Tuning a nanobody against a Myroides odoratus helix-turn-helix domain

A lone tryptophan marks this site on the helix-turn-helix domain from Myroides odoratus. It closes a hydrophobic stretch of helix, with a short loop just beyond it and several glutamates and an arginine around the patch. Every structure here, and every gain or loss in binding, is a computational estimate rather than a measurement.

The target sequence is MGYHTPTGKYVCIFLTLLKICNYKIIEIMSLKEEIAQKLKARRIELGLTMEELAILVWGDPAKRAQISNYENGKRAFSLDTLELFLEALQMNLILQNK

The starting nanobody is QVQLQESGGGLVQAGGSLRLSCAASGSTFTFLLMGWYRQAPGKQRELVAHSPTRAPPYYADSVKGRFTISRDNAKNTVYLQMNSLKPEDTAVYYCNAMQIGAANRAEYYWGQGTQVTVSS

Backbone model:
């Protein structure tokens, strides 16, 4: 036999608070950060260096530092630049209604 | 099997012109990158020019304004028009191409090379 009313209340309250705490811990990533992470992961999957990607995107290996800035989220994509990245990395962008 | 075959090399006097061709066989994909490298005796192989599918071509400083790279994607062929040739351009010229292979990885292919000799 044990605590059957106070212990039960604490268990439900604690479990409810734990769900709330887990929900609060969920970090919402910005679209820029999400795109940067996905493009970087794809580049690595394909085995491309940042210099090679700069060649495919702009024809200029000296622009590898710009690849780094995009992949680290330090520079936001214009839509034109994003299109060049998607083509070079063999990716599609899909927009879905909620 | 992807194979690259260069042609158009030869002997030419300084100031002359040559046009190199490189035909690719064994692939149904358009290559993401095609280009030319060269290697002179006793030197390391160096980039001459490359042509990505969508981006502008890139040229080594030593050939800018004299060489022009172009592609015919329907034939999987890349060309190098070499004008105002100098003795320093003497080298074996290699065709190079890259595609994303079936393993979802960048794959690079090389030709056997074609000799270009520029006499003074």
């Amino acid at each position: 036999m044990g605590y059957h009313t106070p212990t039960g209340k604490y268990v439900c309250i604690f479990l409810t608070l734990l769900k709330i705490c887990n929900y609060k811990i969920i970090e919402i990533m910005s679209l820029k950060e999400e795109i940067a992470q996905k493009l970087k992961a794809r580049r690595i999957e394909l085995g491309l260096t940042m210099e090679e990607l700069a060649i495919l995107v702009w024809g200029d290996p000296a622009k590898r530092a710009q690849i780094s800035n995009y992949e680290n989220g330090k520079r936001a994509f214009s839509l034109d630049t994003l299109e060049l990245f998607l083509e070079a990395l063999q990716m599609n962008l899909i927009l879905q209604n909620k | 099997q992807v194979q690259l075959q260069e042609s158009g090399g030869g002997l030419v006097q300084a100031g002359g012109s040559l046009r190199l061709s490189c035909a690719a066989s064994g692939s149904t994909f358009t290559f993401l990158l095609m280009g030319w490298y060269r290697q002179a005796p006793g030197k390391q192989r160096e980039l001459v020019a490359h042509s990505p599918t969508r981006a502008p071509p890139y040229y080594a400083d030593s050939v800018k304004g004299r060489f022009t790279i172009s592609r015919d994607n329907a034939k999987n062929t890349v060309y190098l028009q070499m004008n105002s040739l100098k003795p320093e351009d003497t080298a074996v010229y290699y065709c190079n191409a890259m595609q994303i292979g079936a393993a979802n990885r960048a794959e690079y292919y090389w030709g056997q090379g074609t000799q270009v000799t520029v006499s003074s």

Numbering is sequential along each chain, not an antibody scheme, and residues belong to the nanobody unless labelled as the target's. Initially, L33 in CDR1 and H50 and P52 in CDR2 gather around target I55. CDR3 lays M98 against target L56 and I100 against target L46. Each candidate is built on the template, meaning the best design so far.

Variant L33P+I100P+R105V+Y108R is predicted to be strongly affinity-lowering. It cannot be placed reliably, so its contacts are unknown. L33 and I100 normally cover target I55 and L46, and prolines may both reduce that cover and distort the loops.

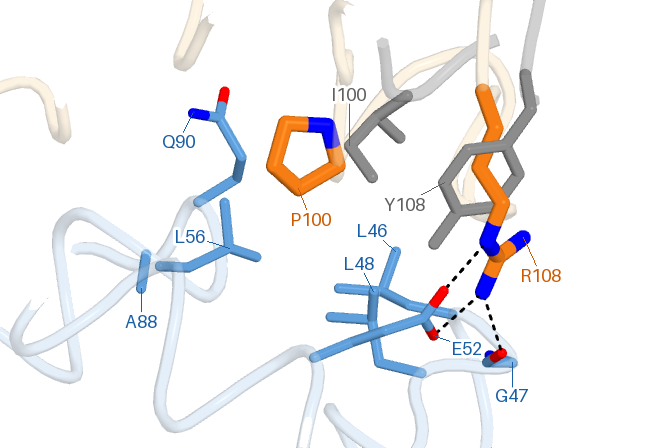
Y108R and I100P near target L46, E52 and Q90, with old side chains gray, new ones orange and target residues blue. Throughout, dashed lines are the polar contacts of just the one model drawn; the text counts only contacts that most of the models share.

Predicted binding after P52N+A55L+Y58F+Y108F is worse than the template's. N52 lets go of target I55, and L55 only grazes target V57 where alanine rested against target W58. F58 shifts from target P61 to target G59 and D60, while F108 stays beside target E52 without the hydroxyl needed to hydrogen-bond to it.

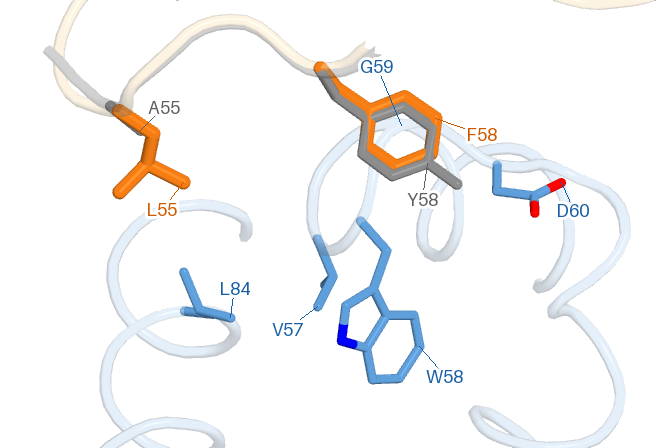
A55L and Y58F near target V57, W58 and D60, with the old binder laid onto the new pose.

Binding after A55Y+Y58W is computed to be much weaker. No dependable pose emerges. Both mutations enlarge CDR2 side chains facing target W58 and P61, so crowding at the helix end is a reasonable guess.

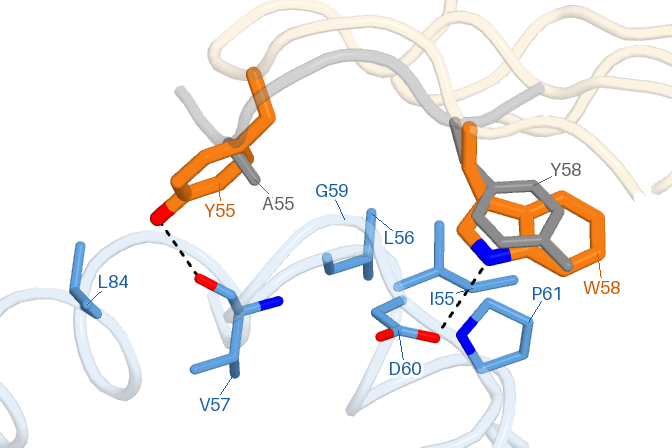
A55Y and Y58W near target V57, D60 and P61.

Variant L32I+A55S+Y58R+N104L is modelled as sharply affinity-lowering. Its placement is uncertain, which makes blame hard to assign. Leucine cannot reproduce the side-chain hydrogen bonding of N104, whose partners are target R42 and E45, and arginine replaces the ring lying against target P61.

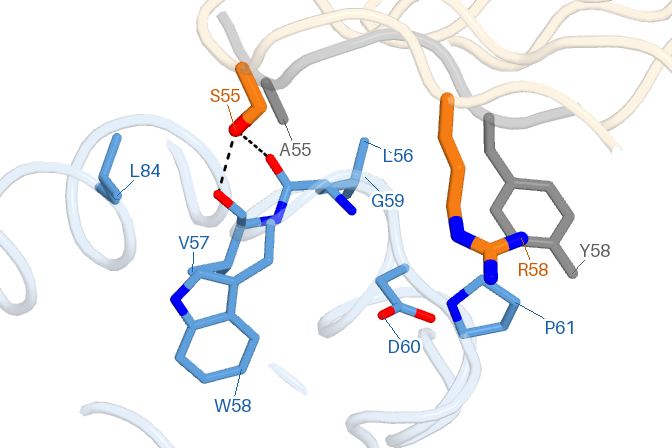
Y58R and A55S near target W58, D60 and P61.

With P52N+Y58K+R105I+Y108I, the nanobody is expected to bind far worse than the template. Again there is no trustworthy pose. The mutations remove side chains that meet target I55 and P61, along with the tyrosine that hydrogen-bonds to target E52.

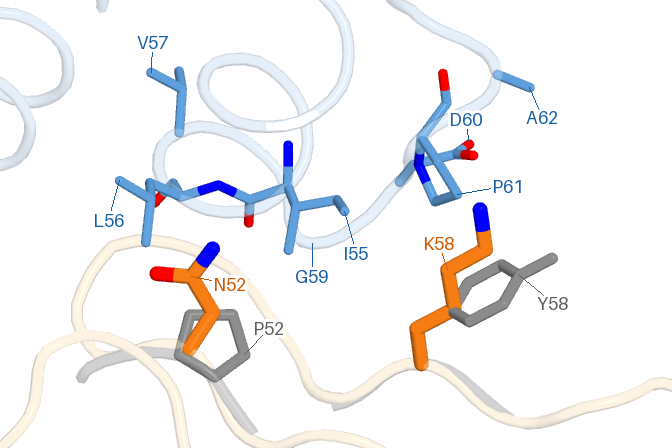
Y58K and P52N near target I55, D60 and P61, with the variant laid onto the earlier pose.

Binding after R54H+A55S+M98L+N104E is predicted to be stronger. In CDR2, H54 gives up arginine's salt bridge to target E83 but stays against target E87, and S55 hydrogen-bonds to the backbone of target V57. A small hydroxyl plausibly suits a helix end, where backbone carbonyls often lack partners. In CDR3, L98 keeps the contact with target L56, and E104 forms a salt bridge with target R42 despite the like charge of target E45 nearby.

Elsewhere, P52 leaves target I55, H50 reaches target G59, and Y58 trades target P61 for a hydrogen bond to target D60, while framework L47 takes over that proline. No mutation can be credited alone, and all four enter the template.

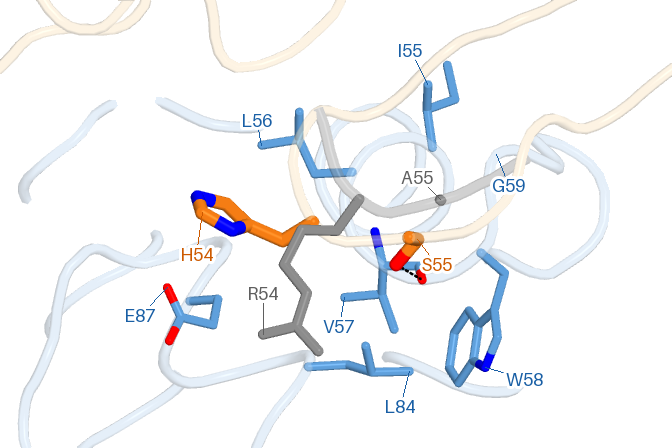
A55S and R54H near target V57, W58 and E87.

Variant L33M+Y58W+I100R+R105M is computed to lower affinity greatly. It has no reliable pose to explain why. Possible costs are losing the tyrosine bonded to target D60 and putting a charge where I100 meets the hydrophobic target L46.

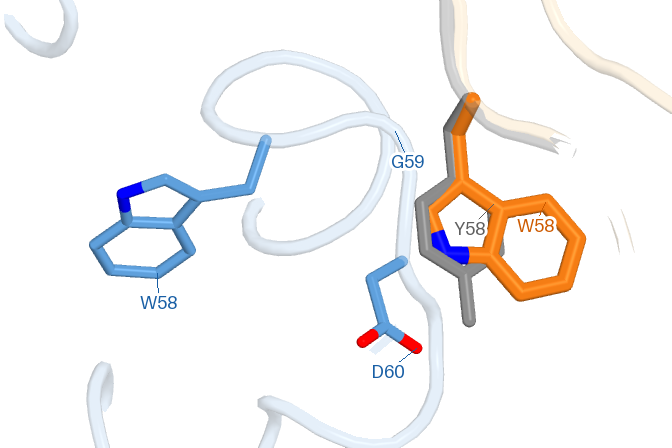
Y58W near target W58, G59 and D60, with the variant laid onto the earlier pose.

Modelled binding after L32E+S55Y+R105E+Y108K is worse than the template's. Y55 keeps the backbone bond to target V57 and spreads over target W58 and G59, while K108 forms a salt bridge with target E52. However, E32 in CDR1 only brushes target L56, which leucine covered, and H50 loses its hold on target G59. Those losses may outweigh the additions.

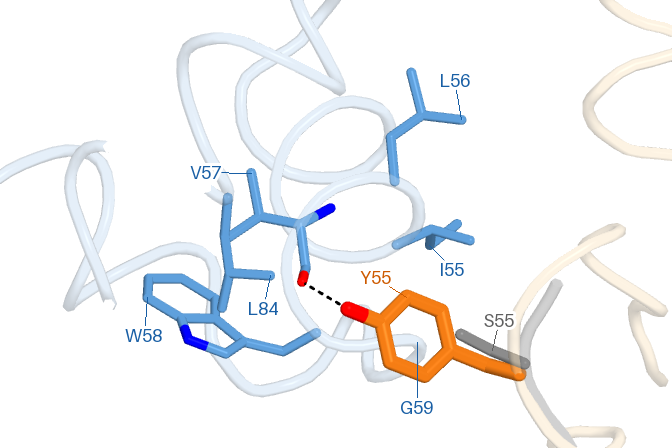
S55Y near target V57, W58 and G59, with the old binder laid onto the new pose.

Binding after H54Y+Y58R+I100L+Y108N is expected to be much weaker. The nanobody adopts a different pose: Y54 leaves target E87, L100 leaves target L46, and R58 pairs with target E52, away from the loop that tyrosine held. The new salt bridge therefore belongs to a rearranged interface.

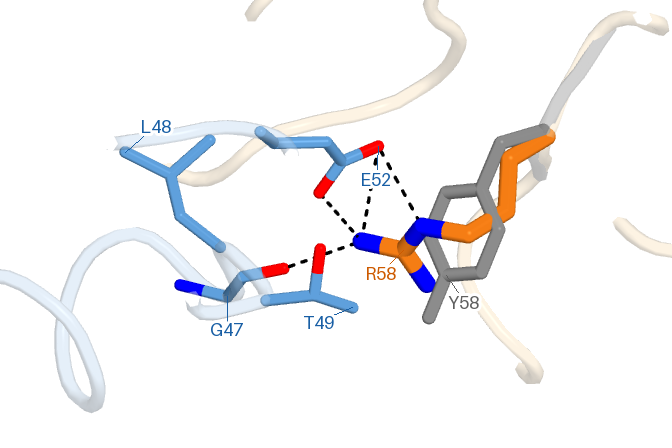
Y58R near target G47, L48 and E52, with the old binder laid onto the new pose.

Variant Y58R+E104Q is predicted to be heavily affinity-lowering. Neither new side chain holds a steady contact, so the hydrogen bond to target D60 and the salt bridge to target R42 both disappear. L47 also comes off target P61. At least one of the replaced residues appears important.

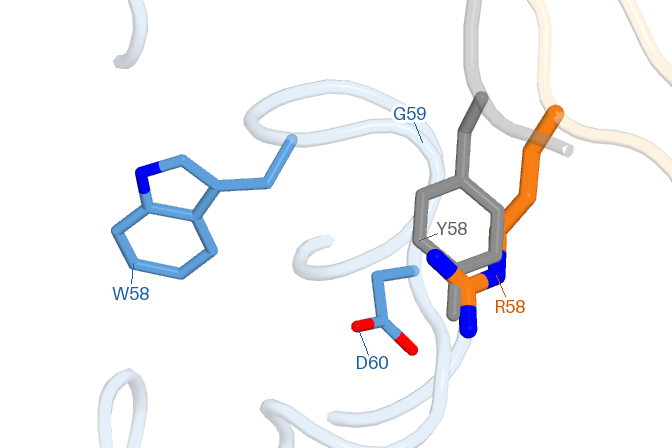
Y58R near target W58, G59 and D60.

Computed binding after S55H+A106Q falls far below the template's. H55 adds a bond to the backbone of target L56, and Q106 in CDR3 retains the main-chain bond to target L46. Meanwhile L47, H50 and P52 lose their packing against target P61, G59 and L56 respectively. The larger side chains may gain their contacts by displacing neighbours.

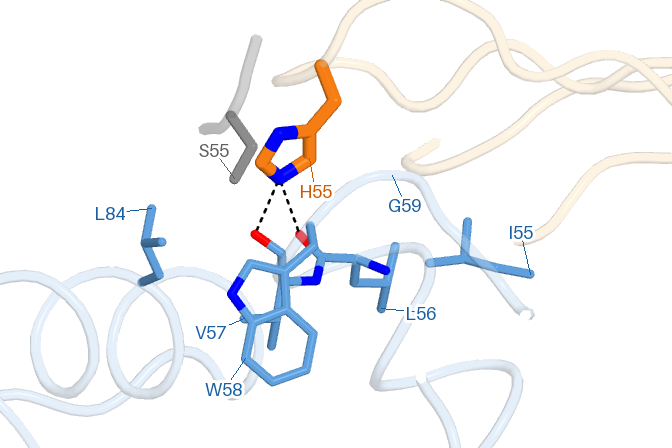
S55H near target L56, V57 and W58.

Binding after Y58S+R105L is modelled as much weaker. S58 bonds to the backbone of target G59 but does not reach target D60, and H50 and L47 lose their grip on the same loop. Position 105 is peripheral in both models, so the missing tyrosine is the likelier cause.

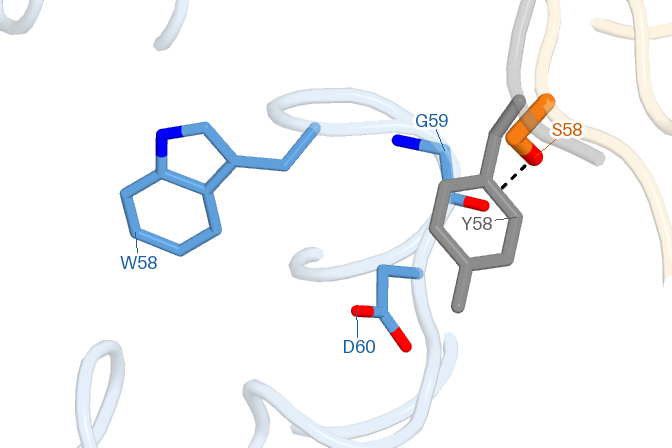
Y58S near target W58, G59 and D60.

Variant F29S+Y108K is predicted to be affinity-enhancing. In CDR3, K108 turns a simple contact with target E52 into a salt bridge, a natural match for an acidic side chain. Position 29 in CDR1 has no steady target contact before or after. The contacts thus point to lysine, although the mutations are not separated here. Both join the template.

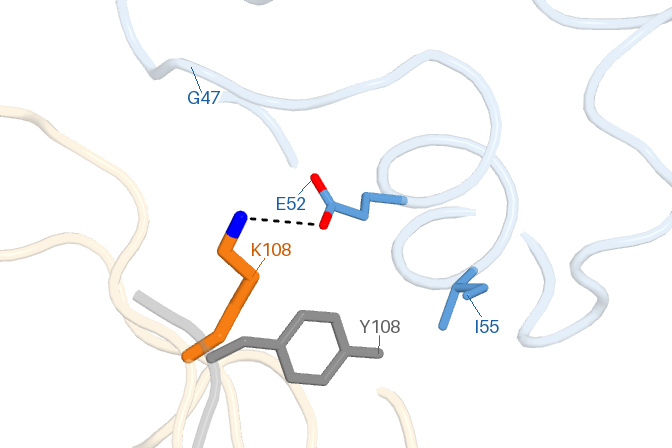
Y108K near target G47, E52 and I55.

With L32Y+L33Y+H50G+P52I, predicted binding is far worse than the template's. The CDR1 tyrosines touch more surface, with Y32 bonding to the backbone of target E87 and A88. But G50 loses histidine's contacts with target I55 and G59, I52 makes only glancing contact, and S55 loses its bond to target V57. The CDR1 gains apparently cannot replace that CDR2 fit.

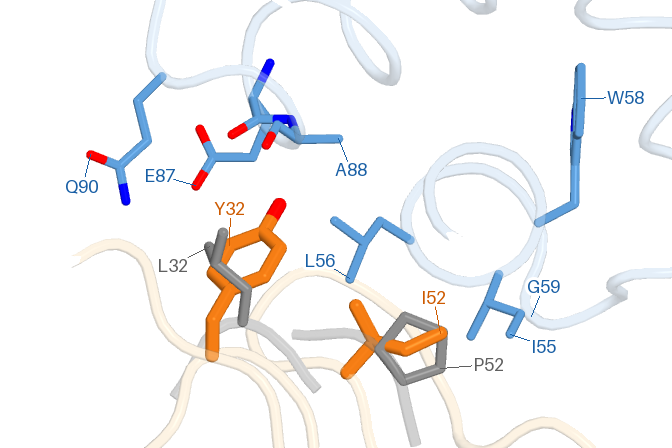
L32Y and P52I near target I55, L56, E87 and A88.

Binding after L32F+S55F+L98M+K108R is computed to be weaker. F55 lies across target V57, W58 and G59 without serine's hydrogen bond, and H50 and L47 disengage from the target loop. M98 moves from target L56 to target E52, probably a poorer partner for a nonpolar chain. R108 preserves the salt bridge.

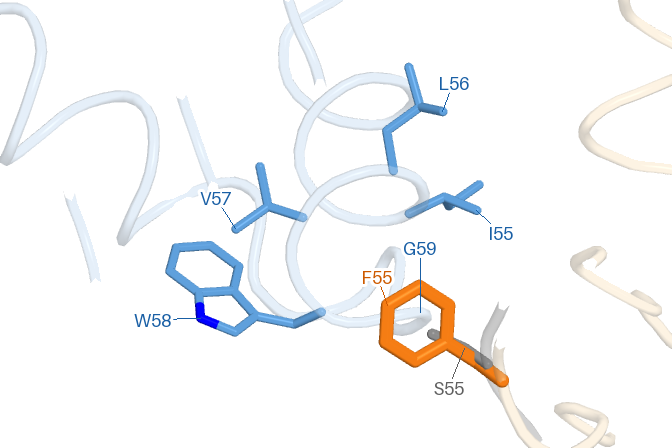
S55F near target V57, W58 and G59, with the old binder laid onto the new pose.

Variant S29F+H54R+E104D+K108R is modelled as affinity-lowering. R54, D104 and R108 form salt bridges with target E87, R42 and E52 respectively, while F29 stays uninvolved. The shorter D104 sits near the like charge of target E45, however, L47 leaves target P61, and H50 loses its bond to target G59. Pairing charges seems insufficient when the surrounding fit slips.

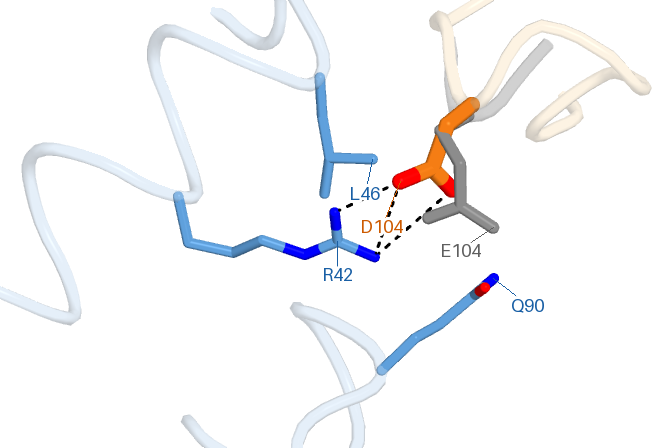
E104D near target R42, L46 and Q90.

After S55W+E104M, the nanobody is expected to bind far worse than the template. W55 makes broad contact at the helix end and reaches target L84, but L47 loses target P61 and H50 loses its backbone bond. Neutral M104 abandons target R42 for target Q90. Bulk at 55, the lost salt bridge or both could be responsible.

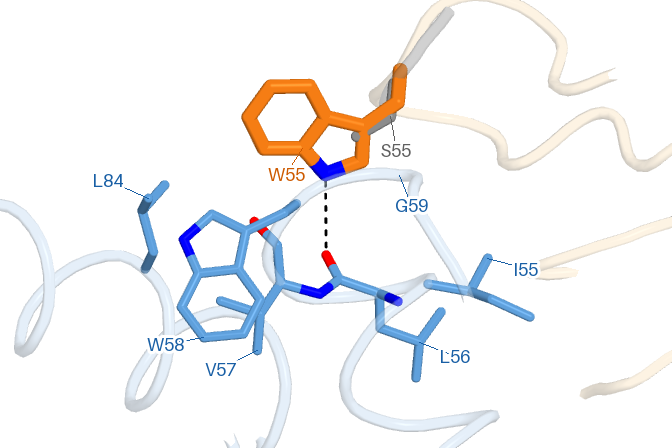
S55W near target V57, W58 and L84, with the old binder laid onto the new pose.

Binding after L32I+Y58L+I100P+R105H is predicted to be much weaker. The pose is too uncertain to interpret. The mutations remove the tyrosine bonded to target D60 and alter the CDR3 stretch resting on target L46, where proline may also strain the backbone.

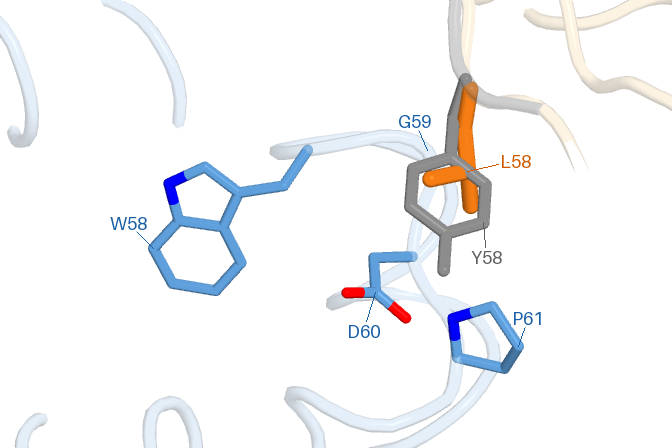
Y58L near target G59, D60 and P61, with the variant laid onto the earlier pose.

Variant L32G+L33M+Y58R+L98F is computed to be strongly affinity-lowering. R58 forms a salt bridge with target D60, M33 keeps target I55, and F98 spreads over target E52, I55 and L56. Against that, G32 gives up most of leucine's contact, L47 leaves target P61, and R105 comes off target L46. These changes only partly explain so large a drop.

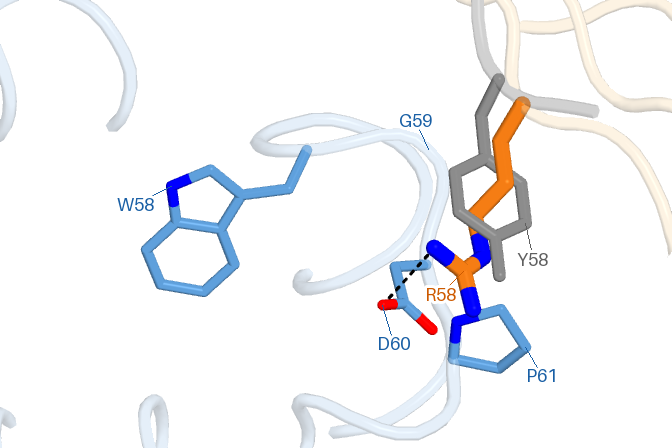
Y58R near target G59, D60 and P61.

The best design overall carries F29S+R54H+A55S+M98L+N104E+Y108K. It is predicted to bind far better than the starting nanobody, with moderate confidence in the modelled interface.

Its sequence is QVQLQESGGGLVQAGGSLRLSCAASGSTSTFLLMGWYRQAPGKQRELVAHSPTHSPPYYADSVKGRFTISRDNAKNTVYLQMNSLKPEDTAVYYCNALQIGAAERAEKYWGQGTQVTVSS

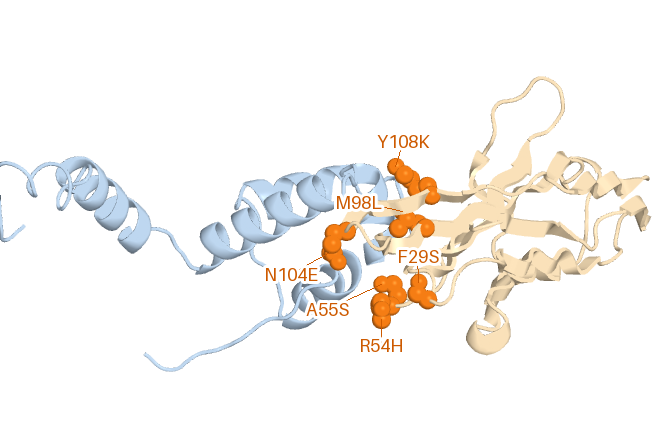
The final complex, with the target pale blue, the binder pale orange and side chains that differ from the start as orange spheres.

The predictions favor a hydrophobic centre of aliphatic side chains: L32 and L98 on target L56, L33 on target I55, and I100 on target L46, whose backbone also bonds to that of A106. Around it they favor complementary charges, with E104 facing target R42 and K108 facing target E52, plus H54 hydrogen-bonding to target E87. At the helix end and loop, they favor a small, polar S55 for the backbone of target V57, H50 for target G59, Y58 for target D60 and L47 for target P61.

They disfavor bulky residues at 55, prolines in place of the hydrophobic contacts, neutral replacements for E104, and every tested substitute for Y58. These mutations always come in groups, so each preference is an inference. Be especially wary of a larger side chain that gains contacts while H50 and L47 lose theirs on the target loop.